# Mutating a minibinder against the deamidase CheD

Our target is a probable chemoreceptor glutamine deamidase, CheD, from Alphaproteobacteria: MIPQTMATVPGAPQRVYLMPGTLFCSAEPTVVTTVLGSCVSVCLWHPVRRVAGINHFLLPTGERSLRYGDIAIPALVDEMLRLGCHIGGIEAKVFGGAAVLRGERSAQDVGSKNIKIAVGELARNGIPVVAQRTGGHSGLSLRFLTATGDVLVRSVA

Our starting binder has 65 residues: MRVAFYGWDSNDPSWLIEMFDEILFQNFSREQRIEILEHLLGFFKDYVKNERLIRIVERMLERLR

Modelled complex:
């Protein structure tokens, strides 16, 4: 048992590494870490309810799994709703979707397509994208501070 | 959104050490750790391009496989 999850402990929130092709959604303060090349993460935050969610999807469309953005984004929204959020109170931040510099056109197309799916699915749900760091040629390292909705981003070279 | 200096520096490996600790000490199965490390290996090869980090992850994978 980890006593810190049973009581408020200053300066020591839960830490989670987010696997590719999964999601995380919680009302508990958490620092969520992932890295993104051509993959995309959508970070959802409900400031009033203090509920946060994040996914990491690899491809825009395909099968019914969280590896695909057209499944992963509605699933993430559904998790926020299950935890008591109203869509009108949710805001989104979108990260990733970089091109691969090795000249592989399909890999660059994937990053751009992942960004397009993320923005499109969020728009379909009426969820505003309030910050975005997408595209380009650099991978990203990110940490989602779910207590505040802040995302710390570093471009890796 | 803000960009913060958060430990990812070849001369200050603290962010990297914290990330590996998160992966190793979270309740992942062996198979999940392999999947994560394979993804991380691709990330280092394609975007970071750091031979030392690549070798570290390769050795971690060898010990798990």
């Amino acid at each position: 048992m980890i006593p810190q999850t049973m009581a408020t402990v200053p300066g020591a929130p839960q830490r989670v590494y987010l696997m590719p092709g999964t999601l995380f959604c919680s009302a508990e303060p958490t620092v969520v870490t992932t890295v993104l090349g051509s993959c995309v993460s959508v970070c959802l935050w409900h400031p009033v309810r203090r509920v946060a969610g994040i996914n990491h999807f690899l491809l825009p469309t395909g099968e019914r799994s969280l590896r695909y953005g057209d499944i992963a984004i509605p699933a993430l929204v559904d998790e926020m709703l299950r935890l008591g959020c109203h869509i009108g109170g949710i805001e989104a931040k979108v990260f990733g979707g970089a091109a691969v510099l090795r000249g592989e056109r399909s890999a660059q197309d994937v990053g751009s397509k992942n960004i397009k799916i993320a923005v499109g699915e969020l728009a379909r749900n009426g969820i505003p994208v309030v910050a975005q760091r997408t595209g380009g040629h650099s991978g990203l390292s990110l940490r989602f501070l779910t207590a505040t909705g802040d995302v710390l981003v570093r471009s890796v070279a | 959104m803000r960009v913060a200096f958060y430990g990812w520096d070849s001369n200050d490996p603290s962010w990297l050490i914290e990330m590996f600790d998160e992966i190793l000490f979270q309740n992942f199965s062996r198979e999940q750790r392999i999947e994560i490390l394979e993804h991380l290996l691709g990330f280092f090869k394609d975007y970071v391009k750091n031979e030392r980090l690549i070798r570290i992850v390769e050795r971690m994978l060898e010990r798990l496989r």

Let's look at the site. The binder's first helix faces target strands carrying Arg15, Tyr17, Ser141 and Arg143. Its second helix covers a largely nonpolar stretch around the target's Met19, Pro20, Val35 and Leu36. Every structure and binding outcome here is computed, and none is measured. Each round mutates the best design so far, which we'll call the parent sequence.

Round 1. In the F28Y/Q32P variant, the binder's predicted hold on the target is weaker. Loop residue Phe28 and helix residue Gln32 both lie against the target's Met19, and neither replacement does, although Tyr28 hydrogen-bonds to the backbone of target Tyr17. Uncovering methionine may cost something, and proline can strain a helix, but we can't separate the mutations.

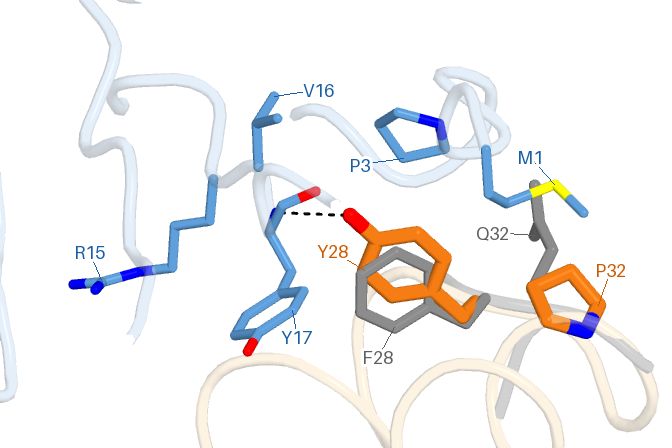
F28Y/Q32P near target Arg15, Val16 and Tyr17, with old side chains gray, new ones orange and target residues blue. The close-ups each come from a single predicted structure, whose polar contacts are dashed; the text follows the consensus of the predictions, so the two can differ.

Round 2. Here's the takeaway for R2S/E35Q: predicted binding holds about steady. Near the binder's N-terminus, Arg2 only grazes target Val151, while Ser2 makes backbone hydrogen bonds with it and target Lys93. In the second helix, Gln35 keeps Glu35's contact with target Met19. The binder's Glu22 loses its salt bridge to target Arg143, perhaps offsetting the gains. The parent sequence stays.

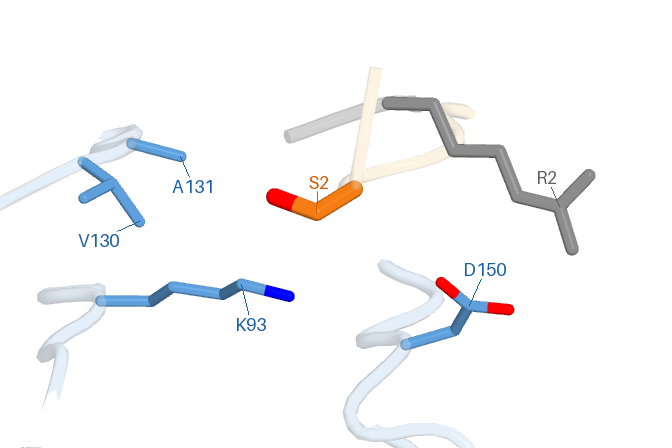
R2S near target Lys93, Ala131 and Asp150.

Round 3. Binding with D46H/Y47D is predicted to worsen. In the second helix, position 46 goes from marginal contact to nothing steady. Tyr47 reaches target Gly37, Val100 and Gly139 and hydrogen-bonds to the Ser38 backbone; Asp47 keeps only Gly37 and Val100, and the binder shifts. A short, charged side chain probably fills this spot poorly, though His46 may contribute.

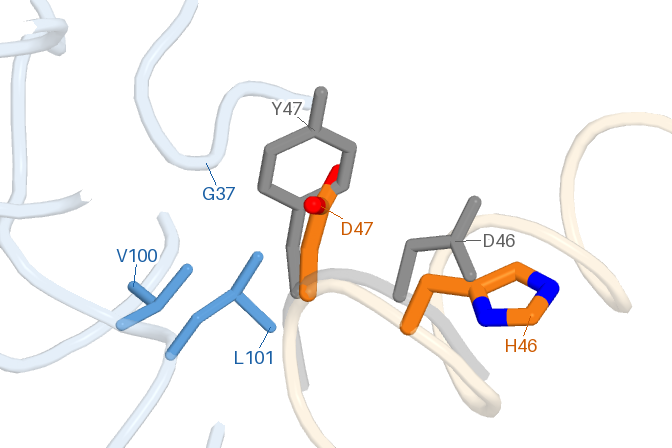
D46H/Y47D beside target Gly37, Val100 and Leu101.

Round 4. In the E18L variant, the modelled hold is far weaker. Glu18, in the binder's first helix, forms a salt bridge with target Arg143. Leucine cannot pair with that charge, and the binder no longer has a reliable placement, suggesting that the bridge anchors it.

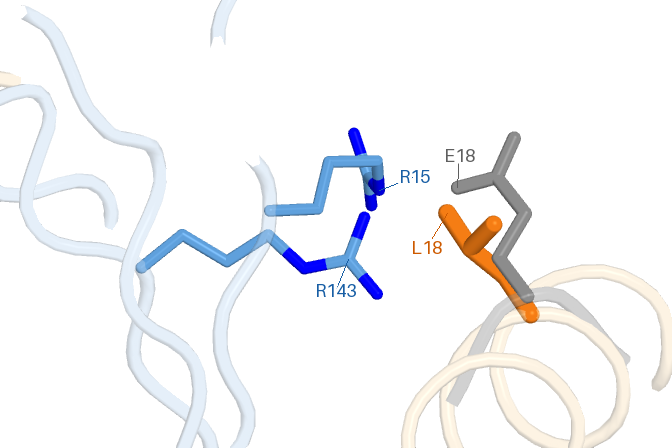
E18L laid onto the parent's pose, near target Arg15 and Arg143.

Round 5. The takeaway for D46Y is that predicted binding improves. Asp46 skims target Val100 and Arg102, and Tyr46 merely skims Val100. The binder's Val3 gains contact with target Lys93, but that also happens in rounds 1 and 2 without benefit, so the contacts leave this gain unexplained. D46Y joins the parent sequence.

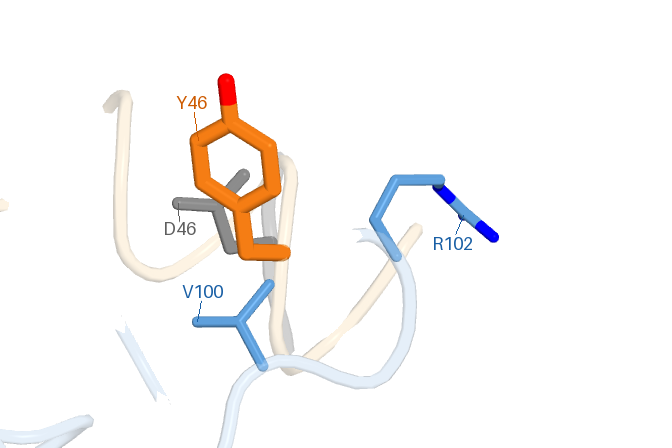
D46Y beside target Val100 and Arg102.

Round 6. Binding with Y6D is expected to hold roughly level. Tyr6, in the binder's strand, rests on target Leu152 and pairs backbone to backbone with Val153 and Ser155. Asp6 retains only a faint touch on Val153. The binder's Trp8 picks up target Arg154, which may compensate. We keep Tyr6.

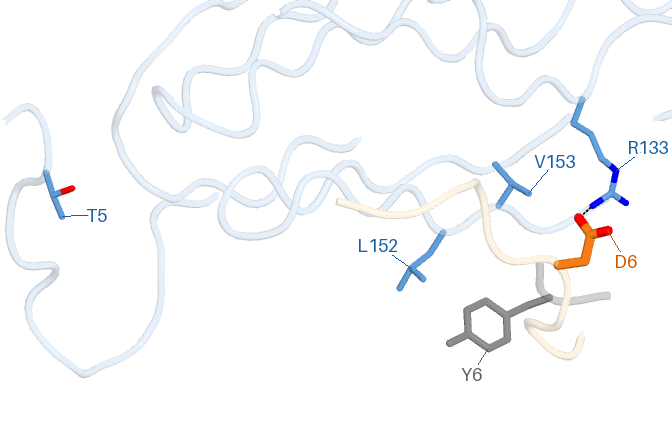
Y6D near target Arg133, Leu152 and Val153.

Round 7. In the E18M variant, the predicted hold is much weaker. Methionine is long and flexible, but it lacks the charge that pairs Glu18 with target Arg143, and again no dependable pose emerges. Together with leucine, this points to the carboxylate as what matters.

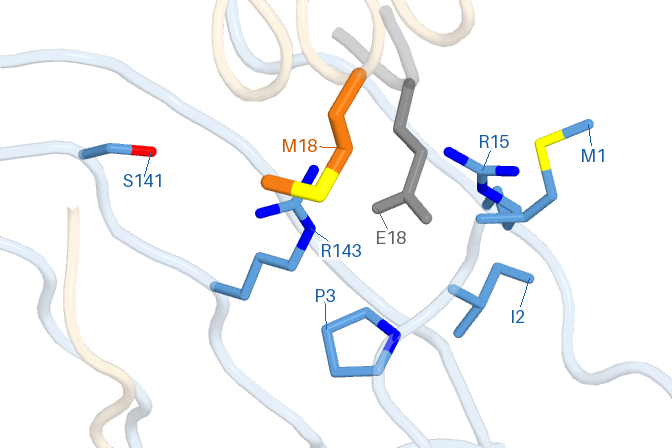
E18M laid onto the parent's pose, near target Arg15, Ser141 and Arg143.

Round 8. For F43L, the takeaway is that computed binding deteriorates. From the second helix, Phe43 spans target Val35, Leu36, Gly139 and Val156. Leu43 keeps Val35 and Leu36 and adds Gly37, but loses the others. Both side chains are hydrophobic, so the ring's breadth seems to be the advantage.

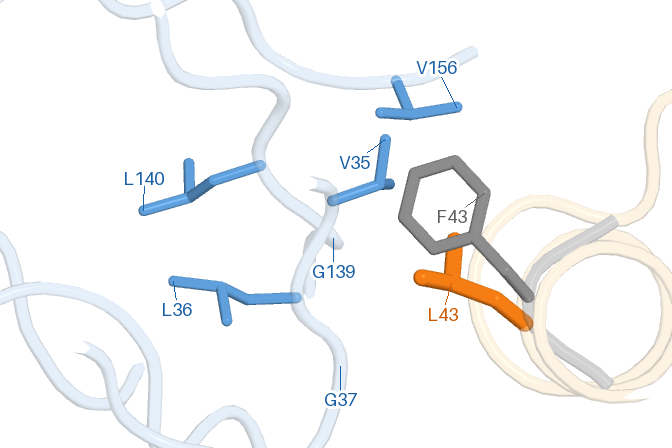
F43L among target Val35, Leu36, Gly37, Gly139 and Val156.

Round 9. Binding with F5L/E18S is predicted to worsen sharply. In the parent sequence, strand residue Phe5 lies on target Arg133 and Val153, while Glu18 bridges to target Arg143. The variant cannot be placed with confidence. Losing the glutamate is the likely cause, given rounds 4 and 7, but Leu5 may share the responsibility.

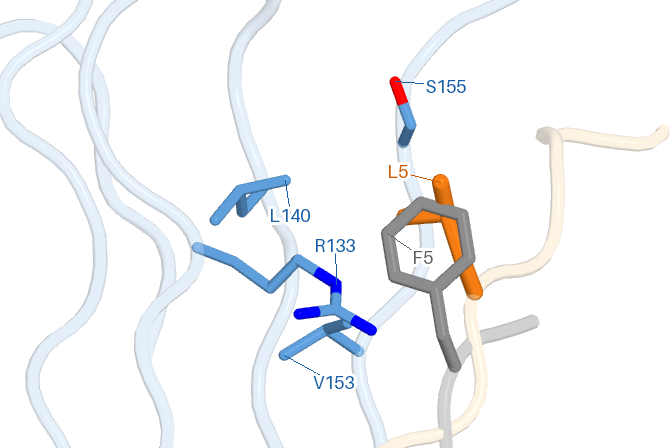
F5L near target Arg133, Leu140, Val153 and Ser155.

Round 10. In the E22P variant, the modelled hold is weaker. Glu22, a helical turn beyond Glu18, lies along target Arg15 and forms a salt bridge with it. Pro22 touches target Tyr17 instead. Proline removes both the charge and a backbone hydrogen-bond donor in the helix, and either could explain the decline.

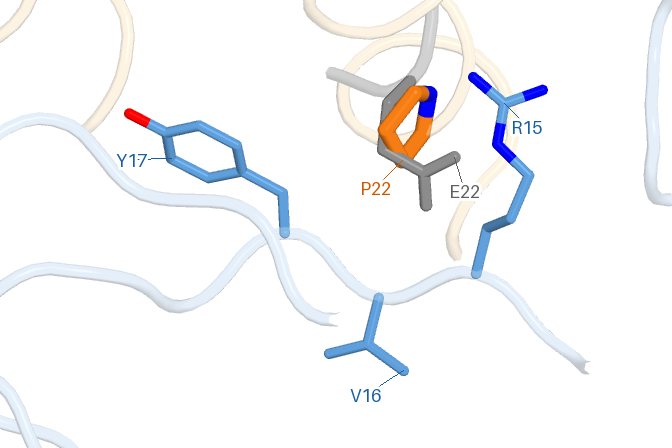
E22P beside target Arg15, Val16 and Tyr17.

Round 11. Here's the takeaway for D9P: predicted binding changes little. This loop position only brushes target Arg154, as aspartate or proline. The binder's Trp8 gains contact with Arg154, and its Trp15 a backbone hydrogen bond with target Arg143, while its Met1 leaves target Trp45. This peripheral spot appears tolerant, and we keep Asp9.

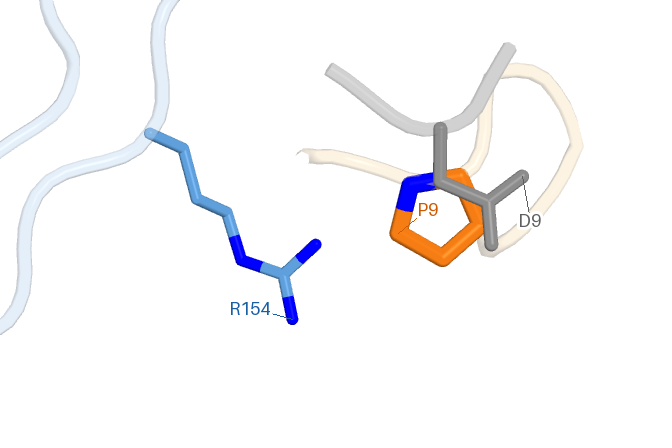
D9P beside target Arg154.

Round 12. Binding with R2D/V48W is expected to worsen. In the current parent sequence, Arg2 makes backbone hydrogen bonds with target Lys93 and Asp150. Asp2 loses them and puts a negative charge near Asp150. In the second helix, Trp48 contacts target Val156 just as Val48 does. Repulsion is a plausible cause, though the bulkier tryptophan isn't tested alone.

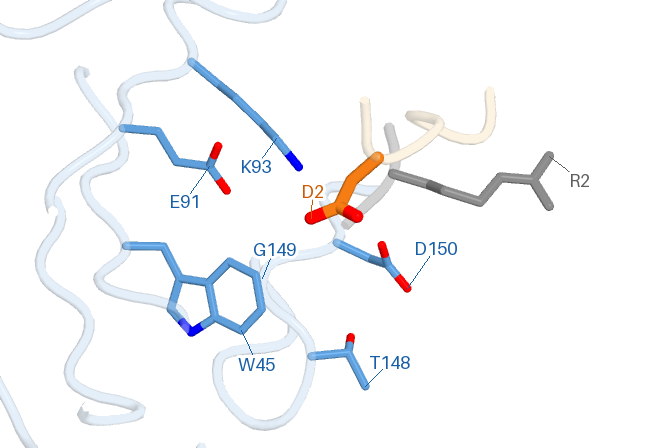
R2D near target Glu91, Lys93 and Asp150.

Round 13. In the S10W variant, the predicted hold is stronger. Neither serine nor tryptophan at this loop position touches the target consistently. The binder's Trp8 gains target Ser141, its Trp15 gains a backbone hydrogen bond with target Arg143, and its Phe43 loses target Val156. The benefit may be indirect, through loop shape, but the contacts don't settle it. S10W joins D46Y in the parent sequence.

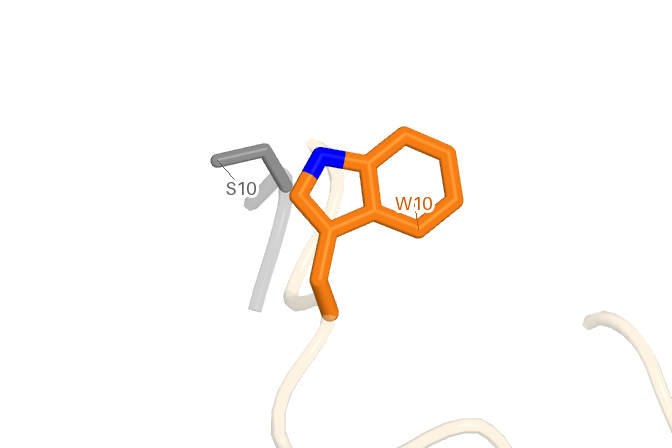
S10W, with no target residue close enough to draw.

Round 14. The takeaway for W8D/H39L is that modelled binding deteriorates severely. Loop residue Trp8 covers target Ser141, Arg154, Ser155 and Val156, and helix residue His39 sits on target Pro20 and Val35. With both replaced, no convincing pose remains. Aspartate could hardly cover what tryptophan does, but two regions change together, so we can't assign the loss.

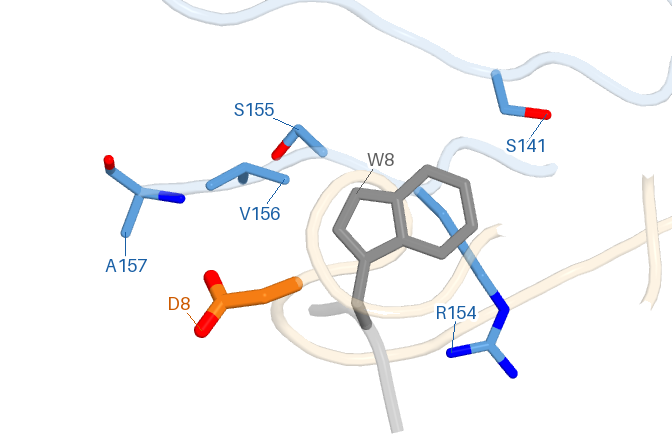
W8D laid onto the parent's pose, near target Ser141, Arg154, Ser155 and Val156.

Round 15. Binding with F5L/Y6D is predicted to worsen. Phe5 rests on target Arg133 and Val153, which Leu5 only grazes. Tyr6 lies on target Leu152 and Arg154 and pairs with the neighboring backbone, whereas Asp6 makes no lasting contact. Removing both rings apparently loosens the binder's strand.

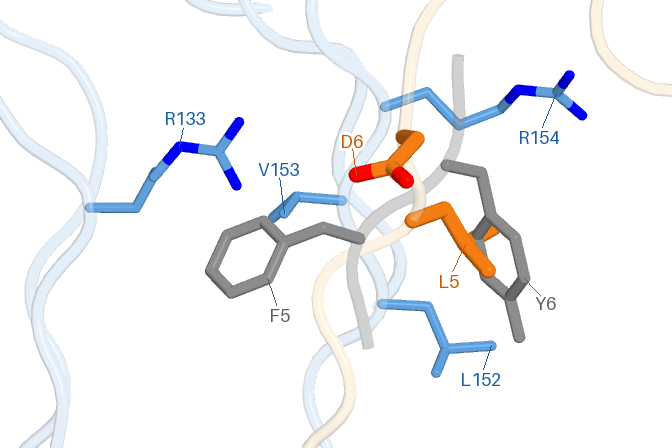
F5L/Y6D beside target Arg133, Leu152, Val153 and Arg154.

Round 16. In the Y6D variant, now made with Trp10 present, the computed hold is weaker. Asp6 preserves the backbone pairing and even forms a salt bridge with target Arg154, but gives up Tyr6's contact with target Leu152. That contact also disappears in round 6 at little cost, so tyrosine's value seems to depend on the surrounding sequence.

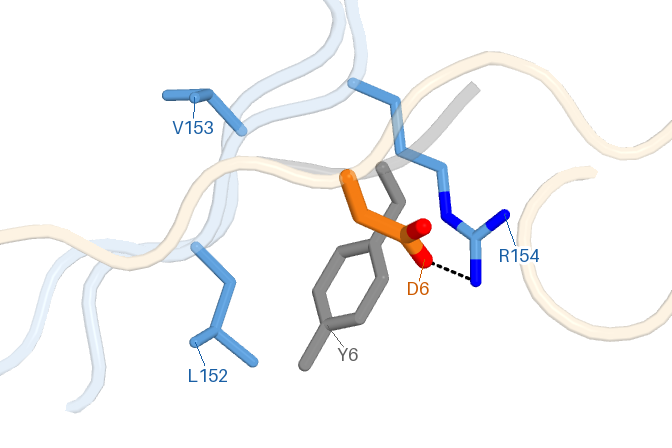
Y6D beside target Leu152, Val153 and Arg154.

Round 17. Here's the takeaway for M1S/A4K: predicted binding improves. Met1 has no stable contact in the parent sequence, whereas Ser1 hydrogen-bonds to target Glu91 and Lys93 and nestles against Gly149. Lys4 keeps Ala4's backbone pairing with target Val151 and Val153, and its longer side chain reaches Leu152. Either could help secure the strand, and both are carried forward.

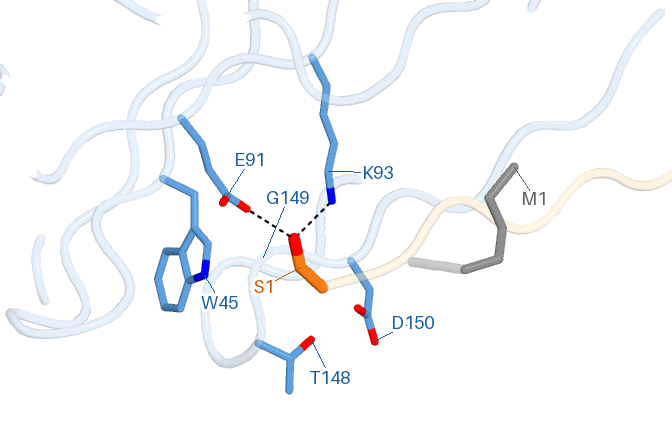
M1S near target Glu91, Lys93 and Gly149.

That brings us to the best design overall, M1S/A4K/S10W/D46Y, with a confidently modelled interface and far better predicted binding than the start: SRVKFYGWDWNDPSWLIEMFDEILFQNFSREQRIEILEHLLGFFKYYVKNERLIRIVERMLERLR

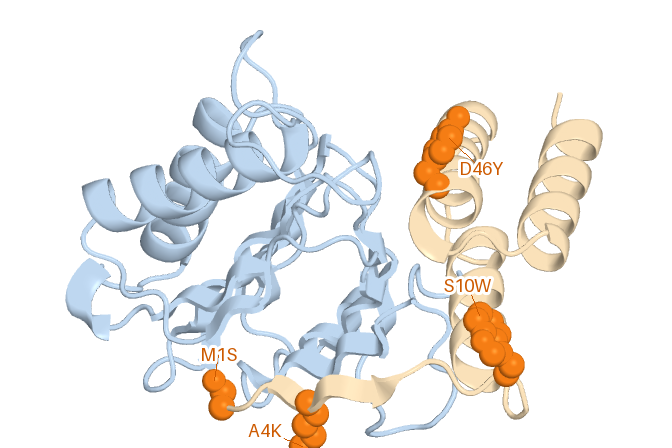
The final complex, with the target pale blue, the binder pale orange and the mutated side chains as orange spheres.

So what does this target want? The predictions most clearly favor glutamate at binder position 18, facing the target's Arg143 and, in the final model, Arg15. Glu22 adds a further acidic partner for Arg15. They also favor a broad aromatic ring at position 43 over target Val35 and Leu36 and, less certainly, Tyr47 beside target Gly37 and Val100.

Along the target's Val151 to Ser155, the models favor a paired binder strand, with Ser1 and Lys4 together and rings at positions 5 and 6. Binder Trp8 and His39 are worth retaining, though they are only tested as a pair. Trp10 and Tyr46 improve predicted binding with little direct contact.

Finally, the predictions argue against an uncharged residue at binder position 18 and, more tentatively, against proline at helical positions 22 and 32 or an acid facing the target's Asp150.